Student: The target is a NUDIX hydrolase from Bacillota, possibly just one domain of it: MEHKTPKHIVAVAGYLTNEKDEVLLTKVHWRADTWELPGGQVEEGEALDQAVCREIKEETGLTVKPIGITGVYYNTSMHILAVVFKVAYVSGEIKIQSE

The starting binder is a nanobody: QVQLVESGGGLVQAGGSLRLSCAASGRTISTYNMGWFRQAQGKEREFVATISWSGRSTYYTNSVKGRFTISRDDATNTVYLQMNSLKPEDTAIYYCAAFPDVDVILVGSEKLYDYWGQGTQVTVSS

Modelled complex:
């Protein structure tokens, strides 16, 4: 009988605010007109805090640093462990594209 | 060019309700994301709520969550802010604003918005 180790998708999202409590959101490209915290799946061998910084850079152009975890959530239907980080702005300008 | 005109403000007792309206003209708002801001006397203007162009996404500042509801009716080119359980701290001039669809937003940033109304006064007495 073959043993199967349970597997879970690990995803991260970043909660970024500025000094005015304005929140960074991105449009989810596979769902029309939905704004969500920037984030995505953690890659094999990637630290979770590095994954959230990478995803924010890719999606928004901003460089951020991780501050701490604000929440951990599990979707039992999709087998997704989602970790939400509070992050702080370091540098960059928001890349807004309309083509 | 989009012109926005707010209405429905007034004096209301704490715990009461008001519904603000924002009538748009010049263009349909069906492709615009819409928002409400407010400015109390002596303070900077602050974000209240936003609704995406399709109405599928809404976002609220923490102090109004559960009490205020933003909605839109594209057929009448109008956006609403239903304000319940009003507090004296909600006293302000309320502004309607609009911005076109974009991929990345900083929710609450005034710089996001291209068009603004002239405002309507809401006063909540204790």
């Amino acid at each position: 009988m073959e043993h199967k180790t349970p597997k879970h998708i690990v995803a991260v999202a970043g909660y970024l605010t500025n000094e005015k409590d304005e929140v960074l959101l991105t449009k989810v490209h596979w769902r029309a007109d939905t704004w969500e915290l920037p984030g995505g799946q953690v890659e094999e061998g990637e630290a979770l805090d590095q994954a959230v910084c990478r995803e924010i850079k890719e999606e928004t152009g901003l460089t951020v640093k991780p501050i701490g975890i604000t929440g951990v959530y599990y979707n039992t239907s999709m087998h997704i462990l989602a970790v939400v980080f509070k992050v702080a702005y370091v540098s960059g300008e928001i890349k807004i594209q309309s083509e | 060019q989009v012109q926005l005109v707010e209405s429905g403000g007034g004096l209301v007792q704490a715990g009461g309700s008001l519904r603000l309206s924002c009538a748009a003209s010049g263009r349909t708002i069906s492709t615009y994301n819409m928002g409400w801001f407010r400015q109390a006397q002596g303070k900077e203007r602050e974000f209240v709520a936003t609704i995406s162009w399709s109405g599928r996404s809404t976002y609220y500042t923490n102090s109004v969550k559960g009490r205020f509801t933003i909605s839109r009716d594209d057929a009448t080119n109008t956006v609403y802010l239903q304000m319940n359980s009003l507090k004296p701290e909600d006293t302000a001039i309320y502004y309607c604003a609009a911005f076109p669809d974009v991929d990345v937003i900083l929710v609450g940033s005034e710089k996001l918005y291209d068009y603004w109304g002239q405002g309507t006064q809401v006063t909540v007495s204790s």

Tutor: Every structure and binding outcome here is computed rather than measured.

Student: Numbering each chain sequentially, the binder's G108 in CDR3 only grazes the target's E22. Is a gain, a loss or no change predicted from G108->S?

Tutor: A large loss, with no reliable bound structure. Glycine may permit a backbone bend or a close approach that serine hinders. The starting design remains the baseline.

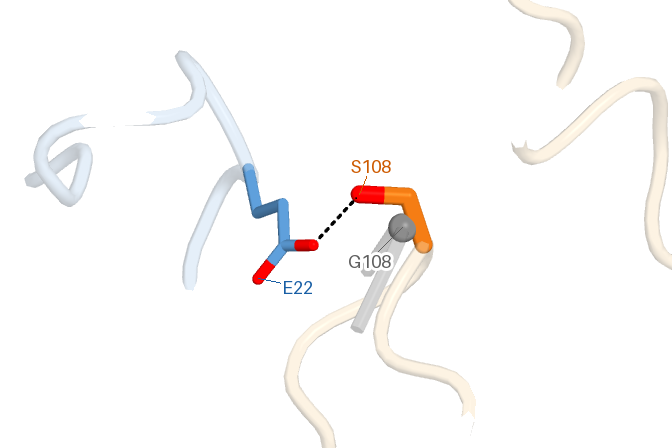
G108->S near the target's E22, with the old side chain gray, the new one orange and target residues blue. In every panel, a dashed line is a polar contact in that particular model; the description keeps to bonds found in a majority of the models.

Student: The binder's Y59 in CDR2 rests against the target's V23 and L25. Is Y59->A expected to compromise recognition?

Tutor: Yes, severely, and the binder's placement becomes uncertain. Alanine is probably too short to cover those hydrophobic side chains as the ring does.

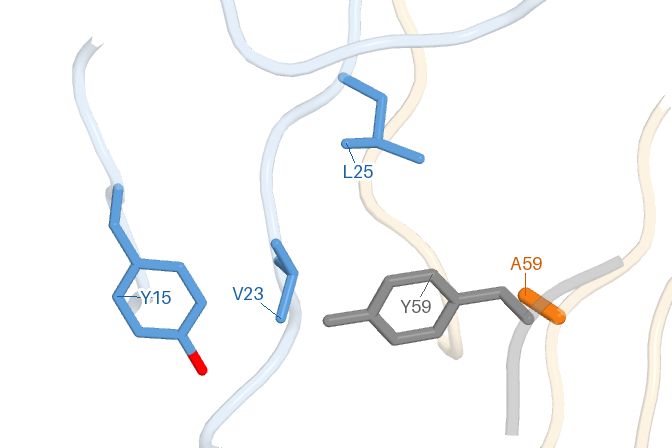
Y59->A with the target's Y15, V23 and L25.

Student: I'm deciding whether to order the Y59->E variant, which replaces that same ring. Is it predicted to bind better or worse than the baseline?

Tutor: Worse, though the drop is smaller than with alanine. No dependable complex emerges. Glutamate has more reach, but its charge presumably suits this greasy patch poorly.

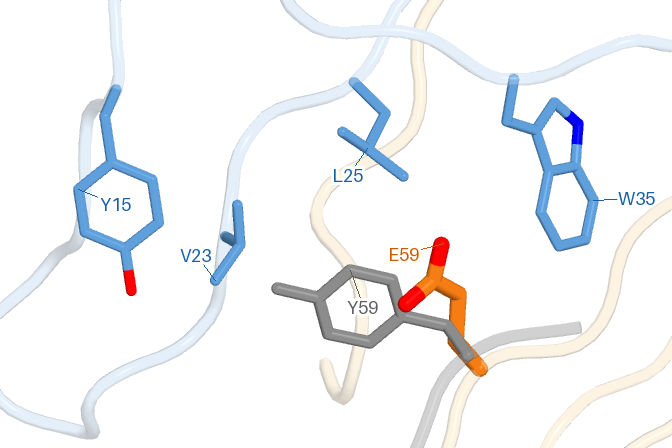
Y59->E with the target's Y15, V23, L25 and W35.

Student: The binder's N33 in CDR1 leans on the target's W35, while its W53 in CDR2 packs and hydrogen-bonds with the target's D33. What is predicted for N33->D together with W53->S?

Tutor: A large loss, leaving no trustworthy arrangement. The new aspartate may be repelled by the target's D33, and serine gives up a broad ring, but the mutations come together, so neither can be singled out.

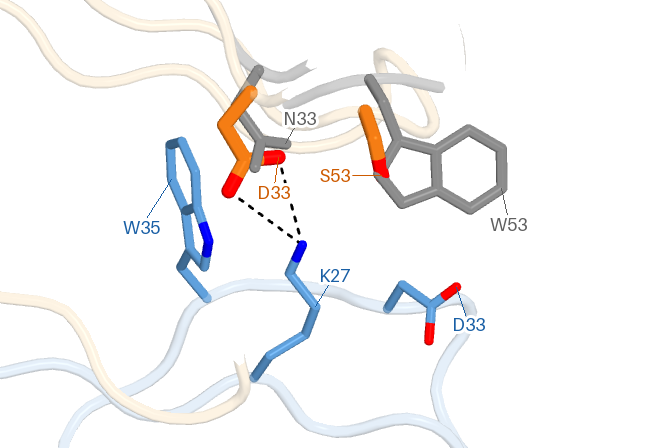
N33->D and W53->S with the target's K27, D33 and W35.

Student: Back to the binder's G108, at the fringe of the target's E22. Does G108->D compromise predicted recognition?

Tutor: Yes, heavily, and the binder finds no clear position. Repulsion from E22 could contribute, but neutral serine also fares badly, which points toward the loss of glycine itself.

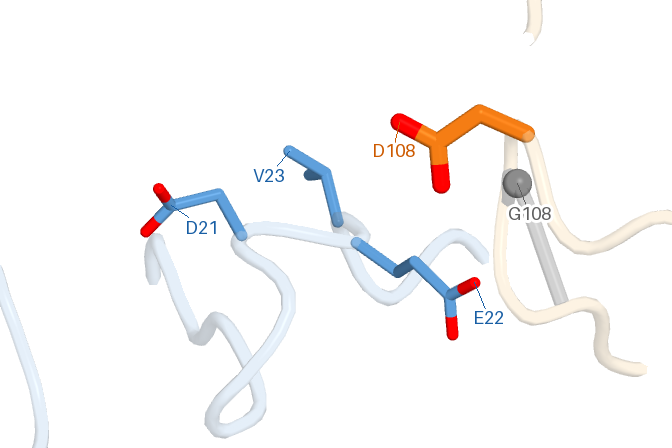
G108->D with the target's D21, E22 and V23.

Student: Next door, the binder's S109 also just brushes the target's E22. Should I expect S109->G to bind better or worse?

Tutor: Worse; predicted binding drops, and the docking is uncertain. So faint a contact hardly explains that. Perhaps another glycine makes CDR3 too flexible.

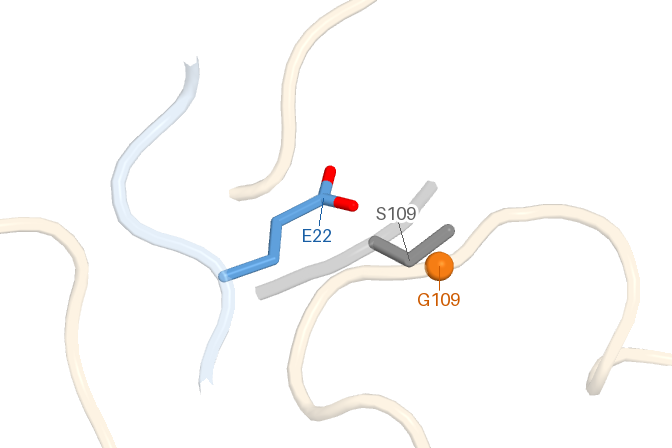
S109->G beside the target's E22.

Student: The binder's L106 in CDR3 lies against the target's E22, V23 and L24. Gain, loss or no change from L106->F?

Tutor: A predicted gain, and this becomes the baseline. Phenylalanine keeps the target's E22 and L24, leaves V23, and reaches L16, N18 and I94. The larger ring seems to fill a partly hydrophobic area better, even though the binder's I105 stops packing against the target's L25.

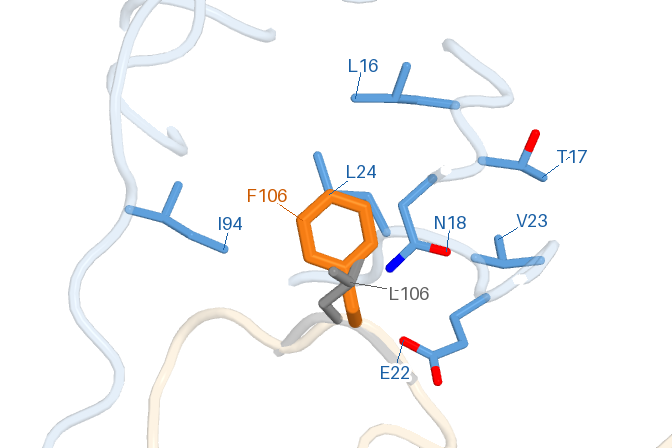
L106->F with the target's L16, T17, N18, E22, V23, L24 and I94.

Student: The binder's R56 in CDR2 skims the target's A32 and D33. Would R56->P be expected to compromise recognition?

Tutor: Yes, it does. Proline makes no lasting target contact. The binder's Y59 gains a hydrogen bond to the backbone of the target's W35, but the binder's S54 loses its packing on the target's D33, and S57 its bond to that residue's backbone. Proline's rigidity may distort the loop.

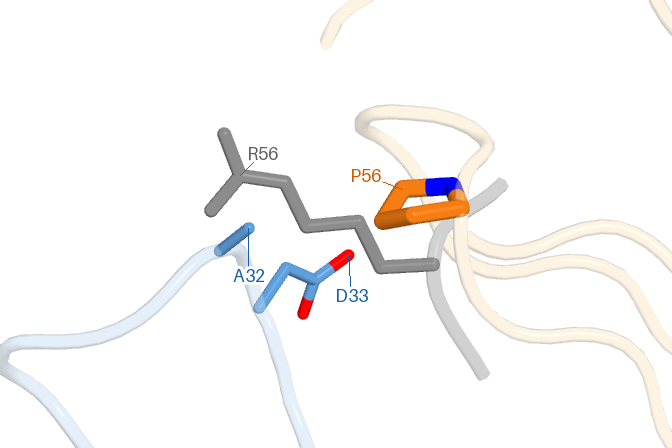
R56->P with the target's A32 and D33.

Student: Suppose I order G108->R, putting a positive charge where the binder's glycine grazes the target's E22. Is predicted binding better or worse?

Tutor: Much worse, with no credible bound structure. Neutral, negative and positive replacements all lose heavily, so the likely requirement is glycine's small size or backbone freedom.

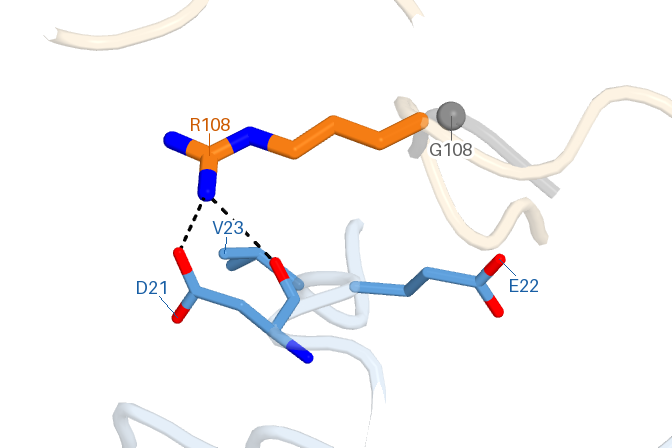
G108->R with the target's D21, E22 and V23.

Student: The binder's S52 in CDR2 hydrogen-bonds to the target's D33 and touches W35. What change is predicted from S52->I?

Tutor: Essentially none, so the baseline stays. Isoleucine packs on both residues but cannot make the serine's bond. The binder's W53, S54 and S57 also lose hydrogen bonds, while its R56 settles against the target's D33 and its Y59 packs and bonds with W35. These new contacts may offset the lost ones.

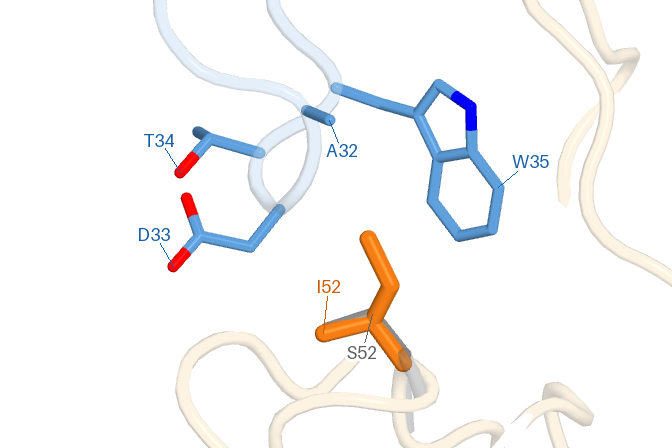
S52->I with the target's A32, D33, T34 and W35.

Student: The binder's P100 in CDR3 has no persistent target contact. Does P100->G compromise recognition in the predictions?

Tutor: Yes. Glycine makes no lasting contact either. The hydrogen bond to the target's W35 backbone passes from the binder's S57 to Y59, and the binder's V107 stops packing on the target's V23. Although the binder's D101 is no longer close to the like-charged target D33, proline's likely role in bracing CDR3 seems to matter more.

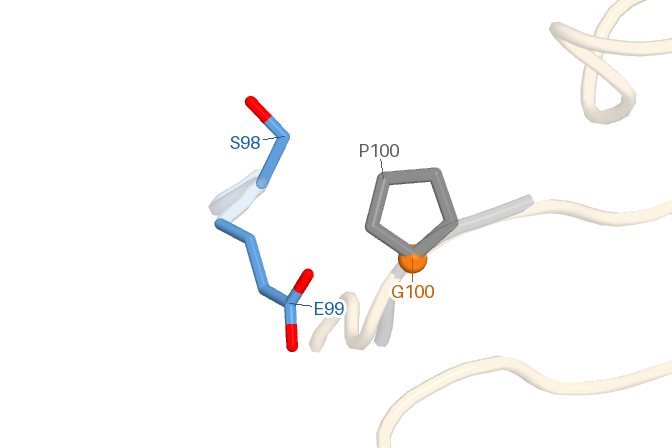
P100->G with the target's S98 and E99.

Student: The binder's I51 in CDR2 scarcely reaches the target's W35. Would an I51->L variant be expected to bind better or worse?

Tutor: About the same, and it isn't kept. Leucine has no stable target contact. The binder's Y59 again takes over S57's bond to the target's W35, and packs there too. A conservative swap at so marginal a contact apparently matters little.

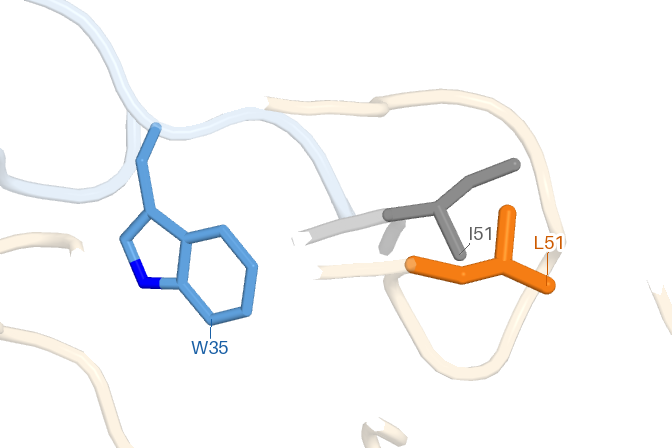
I51->L near the target's W35.

Student: The binder's L112 in CDR3 sits against the target's I96. Gain, loss or no change from L112->M?

Tutor: A predicted loss. Methionine still touches I96, but the binder's V107 loses its packing on the target's V23. Branched leucine may support the loop better, though the contacts don't settle it.

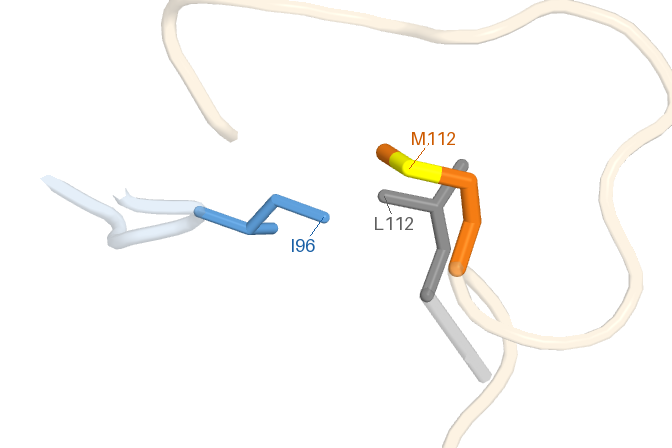
L112->M beside the target's I96.

Student: The binder's V102 in CDR3 packs against the target's I96 and Q97. Is V102->L predicted to compromise recognition?

Tutor: No, recognition improves, and it joins L106->F in the baseline. Leucine keeps both contacts, and its backbone now hydrogen-bonds to the target's W35. The longer side chain may seat the loop better. The binder's Y59 also packs on W35 and replaces S57 in bonding to it, but that happens in variants with no gain, so it is an unlikely explanation alone.

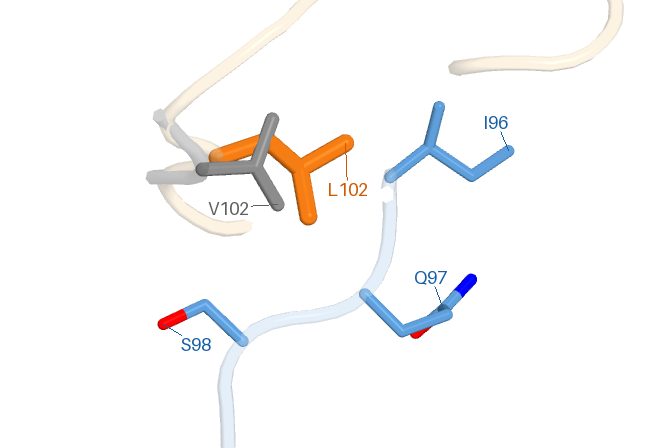
V102->L with the target's I96, Q97 and S98.

Student: The binder's S57 in CDR2 hydrogen-bonds to the backbone of the target's D33. If I order S57->I, should I expect better or worse binding?

Tutor: Far worse. Isoleucine makes only glancing contact with D33, and the binder's Y59 no longer packs on the target's W35. This spot probably needs a small side chain that can hydrogen-bond.

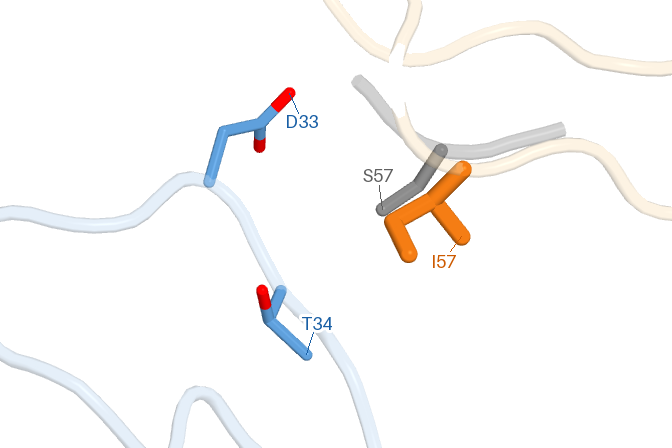
S57->I with the target's D33 and T34.

Student: The binder's I105 in CDR3 pairs backbone to backbone with the target's L25 and packs on W35. What is the predicted effect of I105->Y?

Tutor: A large loss, with no convincing complex. Isoleucine suits an extended strand, and tyrosine's bulk may crowd W35 and disrupt the pairing.

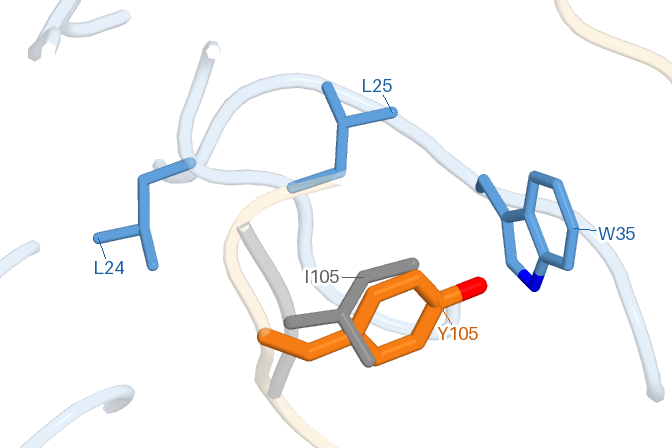
I105->Y with the target's L24, L25 and W35.

Student: The binder's Y59 now packs on the target's L25 and W35 and hydrogen-bonds to the W35 backbone. Is Y59->S expected to compromise recognition?

Tutor: Yes, badly, and the binder's position is unresolved. Serine offers a hydroxyl without the reach or the ring. Alongside alanine and glutamate, it suggests that a large aromatic surface matters here.

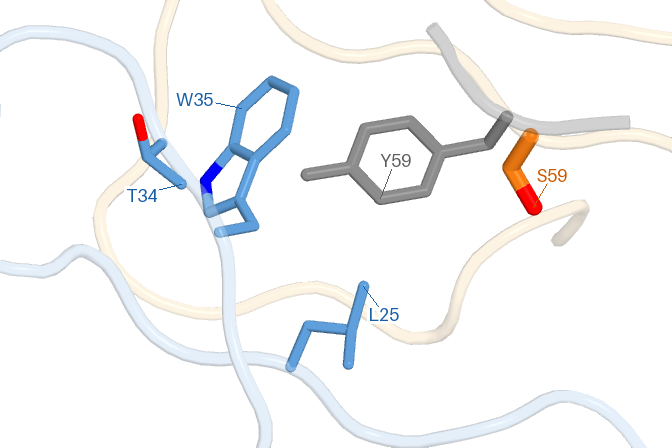
Y59->S with the target's L25, T34 and W35.

Student: In CDR3, the binder's D103 pairs its backbone with the target's K27. The binder's V107 does likewise with V23, and packs on V23 and L25. Is D103->R with V107->L predicted to bind better or worse?

Tutor: Better, and both are kept. The backbone pairings survive. The binder's R103 adds hydrogen bonds from its backbone to the target's T26 and from its side chain to the backbone of the target's E59. The binder's L107 packs on L25 but no longer V23, and its V104 gains a backbone bond to the target's Q97. Arginine's reach may help, but neither mutation appears alone, so the credit can't be divided.

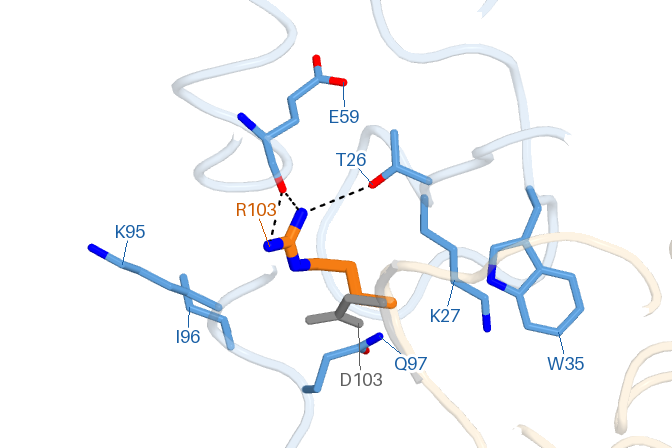
D103->R with the target's T26, K27, W35, E59, K95, I96 and Q97.

Student: Which design is best overall?

Tutor: The one carrying V102->L, D103->R, L106->F and V107->L. It is predicted to bind far better than the start, with a confidently modelled interface: QVQLVESGGGLVQAGGSLRLSCAASGRTISTYNMGWFRQAQGKEREFVATISWSGRSTYYTNSVKGRFTISRDDATNTVYLQMNSLKPEDTAIYYCAAFPDLRVIFLGSEKLYDYWGQGTQVTVSS

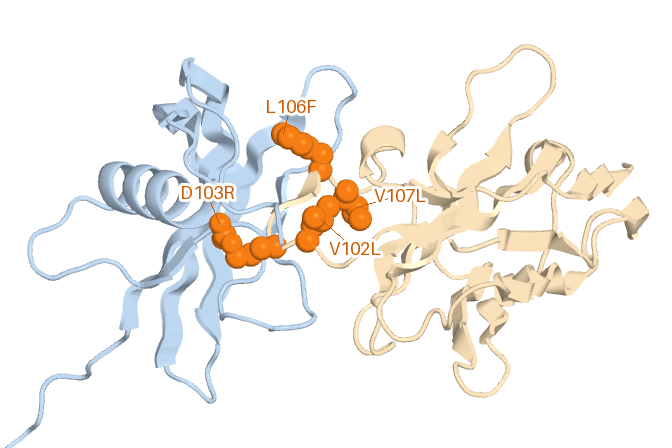
The whole final complex, with the target pale blue, the binder pale orange and side chains that differ from the start as orange spheres.

Student: So what does this target want from a binder?

Tutor: The predictions favor a CDR3 that runs along the target like an extra strand, with binder positions 103, 105 and 107 pairing with the backbones of the target's K27, L25 and V23. They favor leucine at 102, isoleucine at 105 and phenylalanine at 106, with arginine at 103 and leucine at 107 supported only as a pair. The binder's V104 packs on the target's L24, T60 and I94, and its D101 forms a salt bridge with K27, though neither is varied.

In CDR2, they favor tyrosine at 59 against the target's L25 and W35, and a small polar residue at 57 near the target's D33. The binder's S52, W53 and S54 also bond to that aspartate, although 52 tolerates isoleucine.

They disfavor replacing the binder's G108, a small or acidic residue at 59, tyrosine at 105, isoleucine at 57, methionine at 112, and N33->D combined with W53->S. They also disfavor glycine at 100 or 109 and proline at 56, probably because residues with little target contact still shape the loops that carry the interface.